# Shaping a nanobody interface on a bacterial PH domain protein

The starting design is a 125-residue nanobody directed at a PH domain-containing protein from Desulfocapsaceae, possibly just one domain of it. All structures and binding effects described here are computed predictions, not measurements.

Target: MKIFIGITQNQEEIQRLLTYQGGTKDSLTELGPFLSQEDALLWLNHLKEKIRNLEELSSMENTSKDGGWYGFTFEQI

Starting design: QVQLQESGGGLVQPGGSLRLSCAASGLPISFYAVGWFRQAPGKEREFVAMISANGRSTDYADSVKGRFTISRDNGKNTVYLQMDSLKPEDTAVYYCAASLLIPLSGRWVTIEESWGQGTQVTVSS

Residues are numbered sequentially along each chain, without an antibody numbering scheme. The binder's CDR1 loop lies against a target helix, with Leu27, Pro28 and Phe31 gathered around the target's Leu42. In CDR3, Leu100, Ile102 and Ile111 cover the target's Leu47 and Ile51, while Pro103 and Trp108 rest on its Ser27 and Thr29. The binder's Ser105 and Glu112 add polar contacts.

Each mutant is made from, and compared with, the current lead, meaning the best design so far.

## Mutant 1

The binder with Ser105 to Arg and Glu112 to Lys is predicted to underperform the starting design badly. In the starting design, the Ser105 backbone hydrogen-bonds to the target's Glu75, while Glu112 hydrogen-bonds to its His46 and forms a salt bridge with its Lys50. The mutant cannot be placed reliably. Setting one lysine against another may cause repulsion, but the two swaps cannot be judged separately.

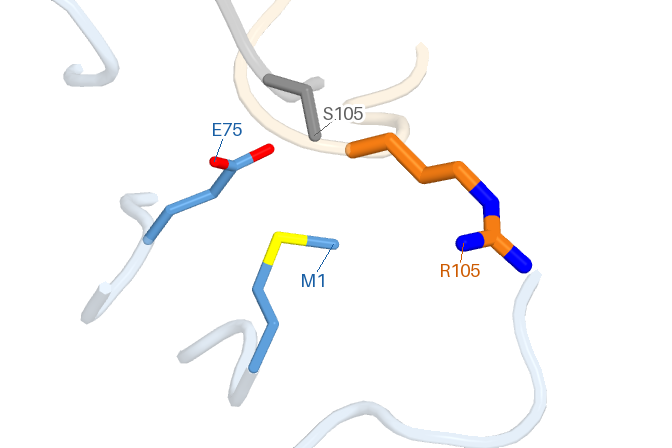
Ser105 to Arg near the target's Met1 and Glu75, with the old side chain gray, the new one orange and target residues blue. Here and below, any dashes link polar atoms that lie close in one sampled model; the discussion ignores those that don't recur across predictions.

## Mutant 2

Per the model, Arg56 to His probably leaves recognition of the target intact. This CDR2 arginine only grazes the target's Gln11, and histidine makes no lasting contact, so there seems little to lose. The starting design remains the lead.

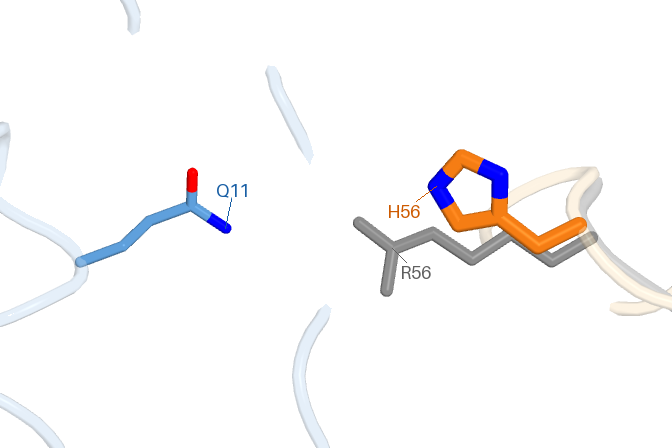
Arg56 to His near the target's Gln11.

## Mutant 3

Summary for Phe31 to Tyr: a large predicted setback. Phenylalanine nestles among the target's Phe34, Leu42, Trp43 and His46, whereas the tyrosine mutant finds no dependable binding position. Tyrosine adds only a hydroxyl, which suggests that this largely nonpolar patch accommodates a polar group poorly.

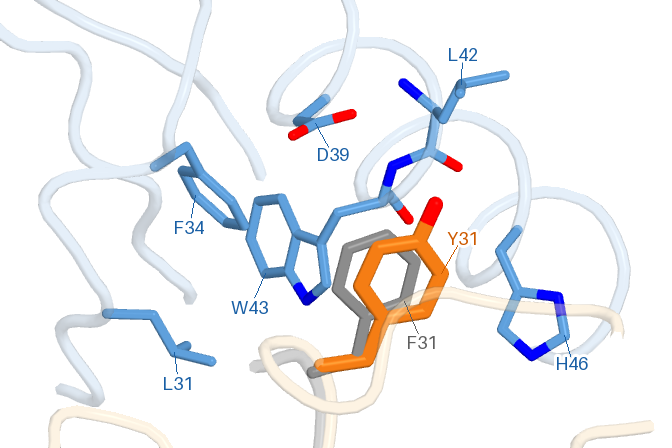
Phe31 to Tyr among the target's Phe34, Leu42, Trp43 and His46.

## Mutant 4

The binder with Leu27 to Ile and Trp108 to Tyr is expected to bind less well than the current lead. Leu27 lies against the target's Leu42 and His46, but isoleucine merely brushes His46. The smaller ring at 108 nearly loses the target's Thr29. A new hydrogen bond from the binder's Tyr32 to His46 apparently cannot offset the looser packing.

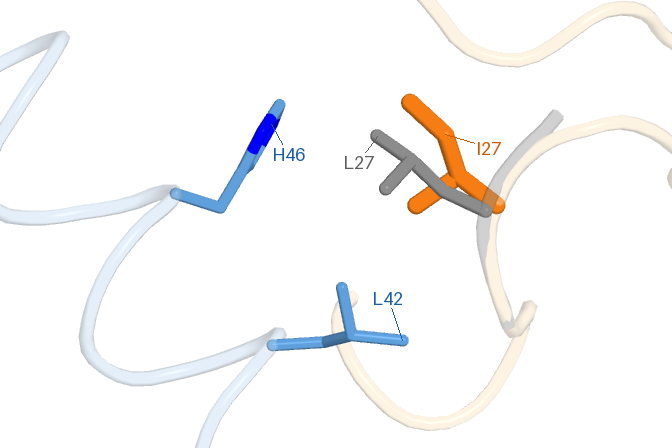
Leu27 to Ile beside the target's Leu42 and His46.

## Mutant 5

Per the model, Leu27 to Gln with Ser30 to Leu probably impairs recognition severely. No reliable complex emerges. Glutamine brings a polar amide to the spot facing the target's Leu42, and leucine adds bulk where serine only skims the target's Leu31 and Phe34. Either could be responsible.

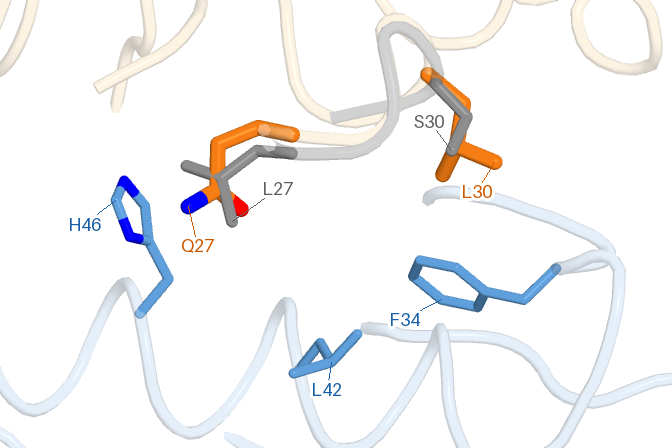
Ser30 to Leu and Leu27 to Gln near the target's Phe34, Leu42 and His46.

## Mutant 6

Summary for Leu101 to Arg with Ile111 to Phe: a predicted improvement, and the new lead. Neither side chain at 101 holds a contact with the target. At 111, the broader phenylalanine keeps the target's Ile51 and also reaches its Lys50. The binder's Tyr32 and Ser105 gain hydrogen bonds to the target's His46 and Glu75, respectively, while Ile102 leaves Ile51. Added packing is a plausible cause, though neither swap is tested alone. Both carry forward.

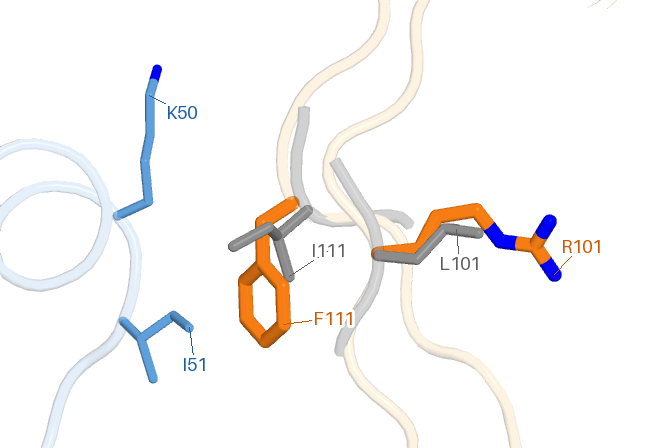
Ile111 to Phe and Leu101 to Arg, with the target's Lys50 and Ile51.

## Mutant 7

The binder with Pro28 to Ala and Phe111 to Met is predicted to fall far behind the current lead. Its position on the target becomes uncertain. Two rings disappear together: the proline against the target's Leu42 and the phenylalanine against its Lys50 and Ile51. Lost packing or a more flexible CDR1 could explain the result.

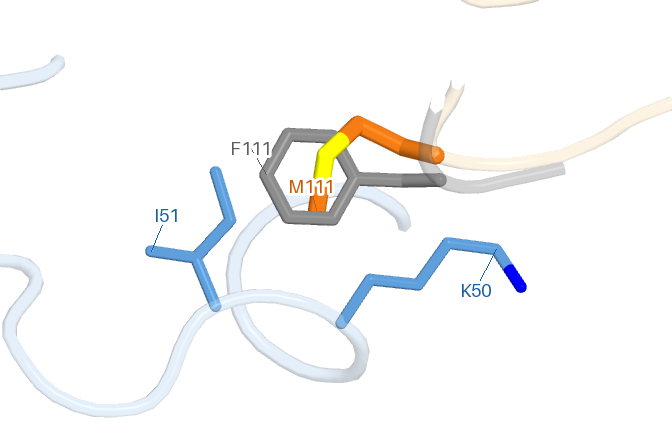
Phe111 to Met beside the target's Lys50 and Ile51.

## Mutant 8

Per the model, Pro28 to Thr with Ser105 to Asn probably weakens recognition greatly. Threonine loses proline's contact with the target's Leu42, and the neighboring Leu27 comes away from the helix too. Asn105 keeps the backbone hydrogen bond to the target's Glu75 but loses the one from serine's side chain. Proline may hold CDR1 in shape, although this pair cannot establish that.

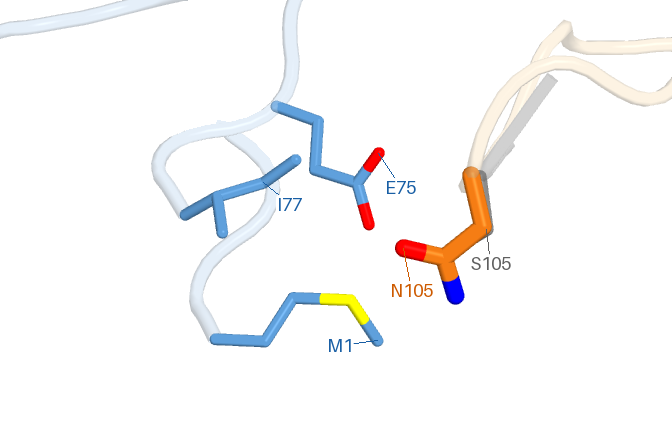
Ser105 to Asn near the target's Met1, Glu75 and Ile77.

## Mutant 9

Summary for Ala53 to Lys: a predicted setback. Alanine in CDR2 lightly touches the target's Leu31, and lysine packs against it more fully, so contacts alone do not explain the loss. Placing a charge beside a nonpolar residue may cost more than the packing returns.

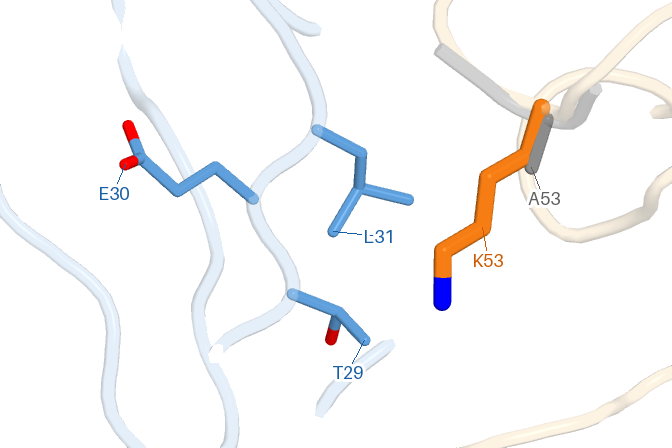
Ala53 to Lys near the target's Thr29, Glu30 and Leu31.

## Mutant 10

The binder with Leu27 to Trp and Leu100 to Met is expected to trail the current lead by a wide margin. Tryptophan keeps the contacts with the target's Leu42 and His46. Methionine keeps the target's Leu47 but trades Lys50 for His46, while the binder's Phe31 exchanges His46 for the target's Asp39. Crowding along the helix is possible, but these modest changes do not account for so large a drop.

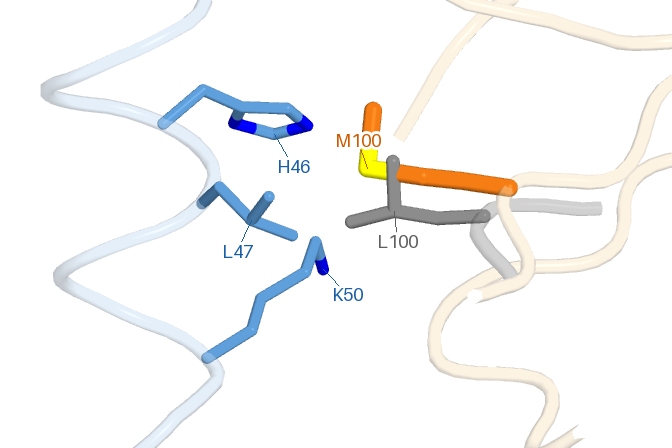
Leu100 to Met beside the target's His46, Leu47 and Lys50.

## Mutant 11

Per the model, Pro103 to Arg probably enhances recognition, and this mutant becomes the lead. Proline rests on the target's Ser27 and Thr29. Arginine lies along its Asp26 and Ser27, hydrogen-bonds to the Asp26 backbone, and bonds to Thr29 through its own backbone. Proline has no backbone NH to donate, so the swap plausibly helps through both main chain and side chain.

Nearby, the binder's Ile102 gains the target's Thr29 and Leu47, and Leu104 gains its Glu75. These additions seem to outweigh the loss of contacts from Phe31 and Tyr32 to the target's His46, and from Phe111 to its Lys50.

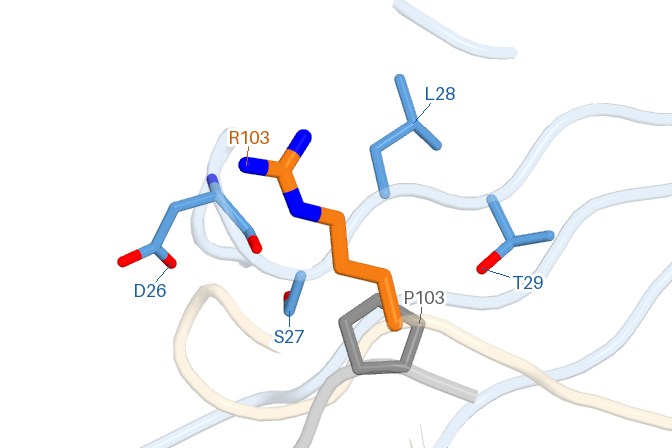
Pro103 to Arg along the target's Asp26, Ser27, Leu28 and Thr29.

## Mutant 12

Summary for Phe31 to His: a large predicted setback. Histidine still touches the target's Phe34, Leu42 and Trp43, and both it and the binder's Ser30 form hydrogen bonds to the target's Asp39. The binder's Leu27 loses the target's His46. New hydrogen bonds apparently cannot repay the loss of a nonpolar ring here.

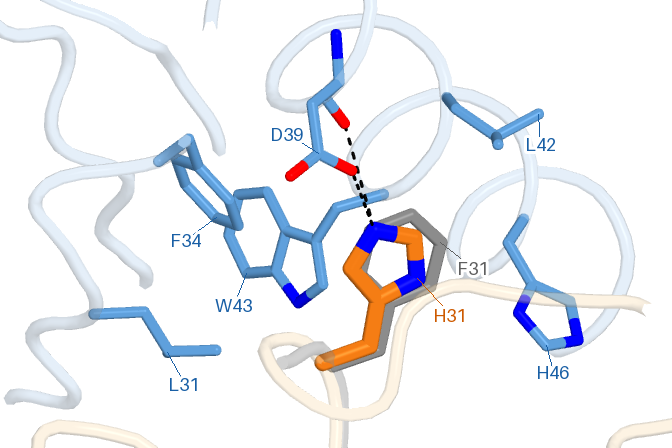
Phe31 to His among the target's Phe34, Asp39, Leu42 and Trp43.

## Mutant 13

The binder with Phe31 to Asn is predicted to bind far less well than the current lead. Of phenylalanine's partners on the target, the small amide keeps only Trp43, and the binder's Leu27 slips off the target's Leu42. Tyrosine, histidine and asparagine differ in size, but all add polarity, the likely common problem.

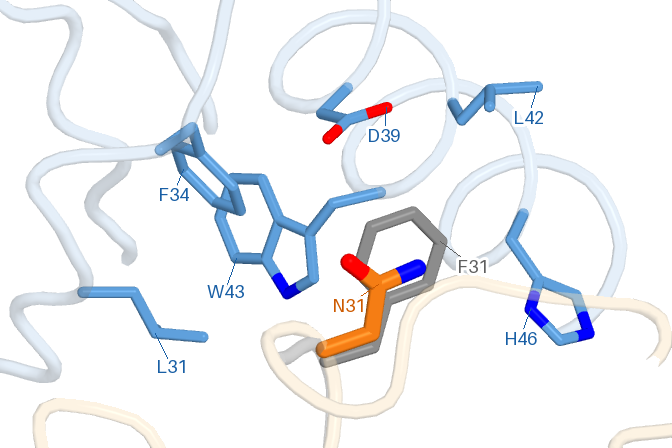
Phe31 to Asn among the target's Phe34, Asp39, Leu42 and Trp43.

## Mutant 14

Per the model, Tyr32 to Phe probably has little effect on recognition. In the current lead, tyrosine only brushes the target's His46, and phenylalanine has no persistent partner. The hydroxyl appears dispensable, but the swap is not kept.

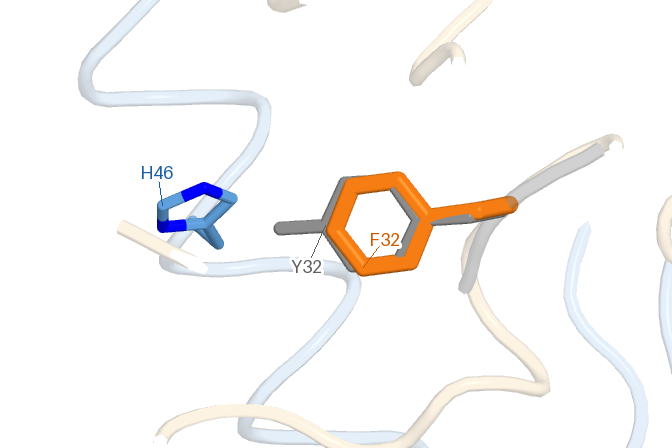
Tyr32 to Phe near the target's His46.

## Mutant 15

Summary for Glu112 to Ser: a predicted step backward. Short, neutral serine gives up the hydrogen bond to the target's His46 and the salt bridge to its Lys50. The binder's Phe111 regains Lys50, yet that appears not to replace glutamate's reach and negative charge.

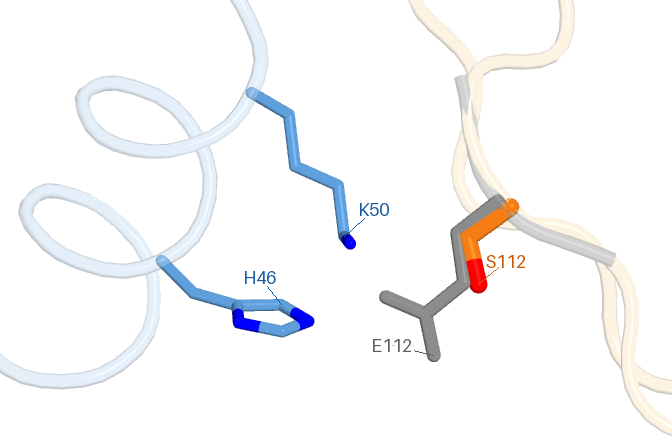
Glu112 to Ser beside the target's His46 and Lys50.

## Mutant 16

The binder with Leu104 to Ile is expected to match the current lead. Both side chains meet the target's Ile3, though isoleucine loses its Glu75. The retained nonpolar contact may be the one that matters. Leucine stays.

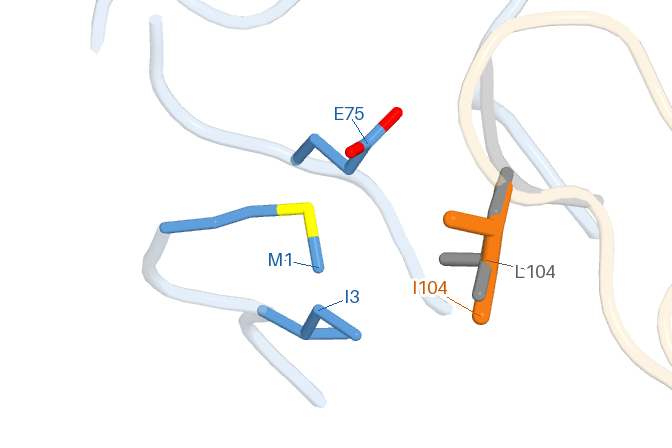
Leu104 to Ile near the target's Ile3 and Glu75.

## Mutant 17

Per the model, Arg103 to Asp probably impairs recognition. Aspartate keeps the backbone hydrogen bond to the target's Thr29 and the contact with its Ser27, but loses Asp26. This suggests that arginine's side chain contributes in its own right, whereas aspartate is shorter and may be repelled by the target's acidic Asp26.

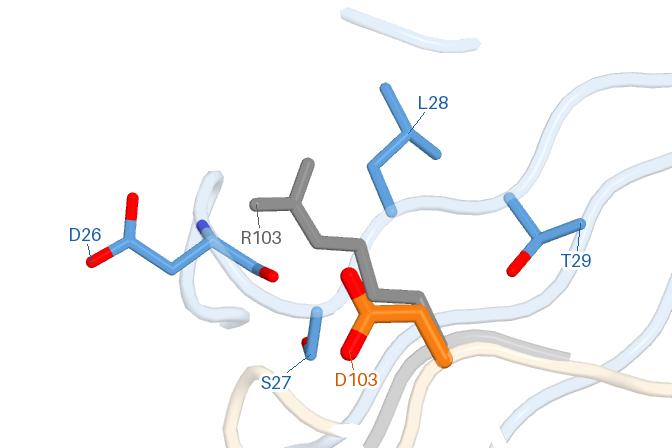
Arg103 to Asp along the target's Asp26, Ser27, Leu28 and Thr29.

## The resulting design

The best design is mutant 11, which carries Leu101 to Arg, Pro103 to Arg and Ile111 to Phe, all in CDR3. Its interface is modelled with confidence, and it is predicted to bind far better than the starting design.

Final design: QVQLQESGGGLVQPGGSLRLSCAASGLPISFYAVGWFRQAPGKEREFVAMISANGRSTDYADSVKGRFTISRDNGKNTVYLQMDSLKPEDTAVYYCAASLRIRLSGRWVTFEESWGQGTQVTVSS

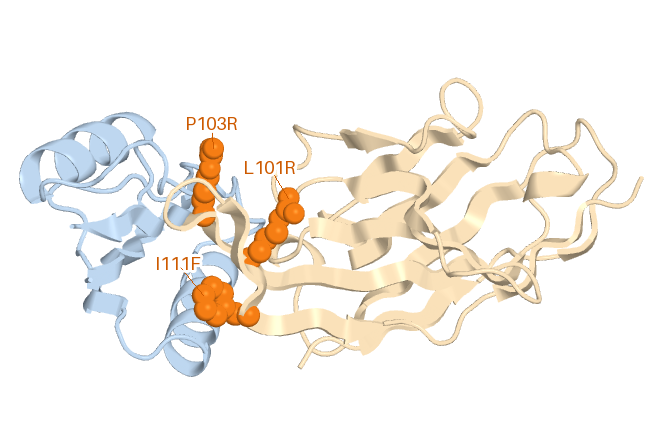
The final complex, with the target pale blue, the binder pale orange and side chains that differ from the start as orange spheres.

## What this target wants

Against the target's Phe34, Leu42 and Trp43, the predictions favor a nonpolar ring, Phe31, supported by Leu27 and Pro28. The case for those two neighbors is less direct, because they change only in double mutants.

Over the target's Leu47 and Ile51, the favored design places hydrophobic Leu100, Ile102 and Phe111, with acidic Glu112 reaching the target's His46 and Lys50. Along the target's Asp26 to Thr29, the predictions prefer the long, hydrogen-bonding Arg103 to proline or aspartate. The binder's Trp108 rests on the target's Thr29, and Ser105 bonds to its Glu75. Binder positions 32, 56 and 104 tolerate the conservative swaps tried.

The predictions argue against polar side chains at binder position 31, lysine at 53, aspartate at 103 and removing the acid at 112. An added contact is not enough in itself, and seems to help only when its chemistry suits the surrounding surface.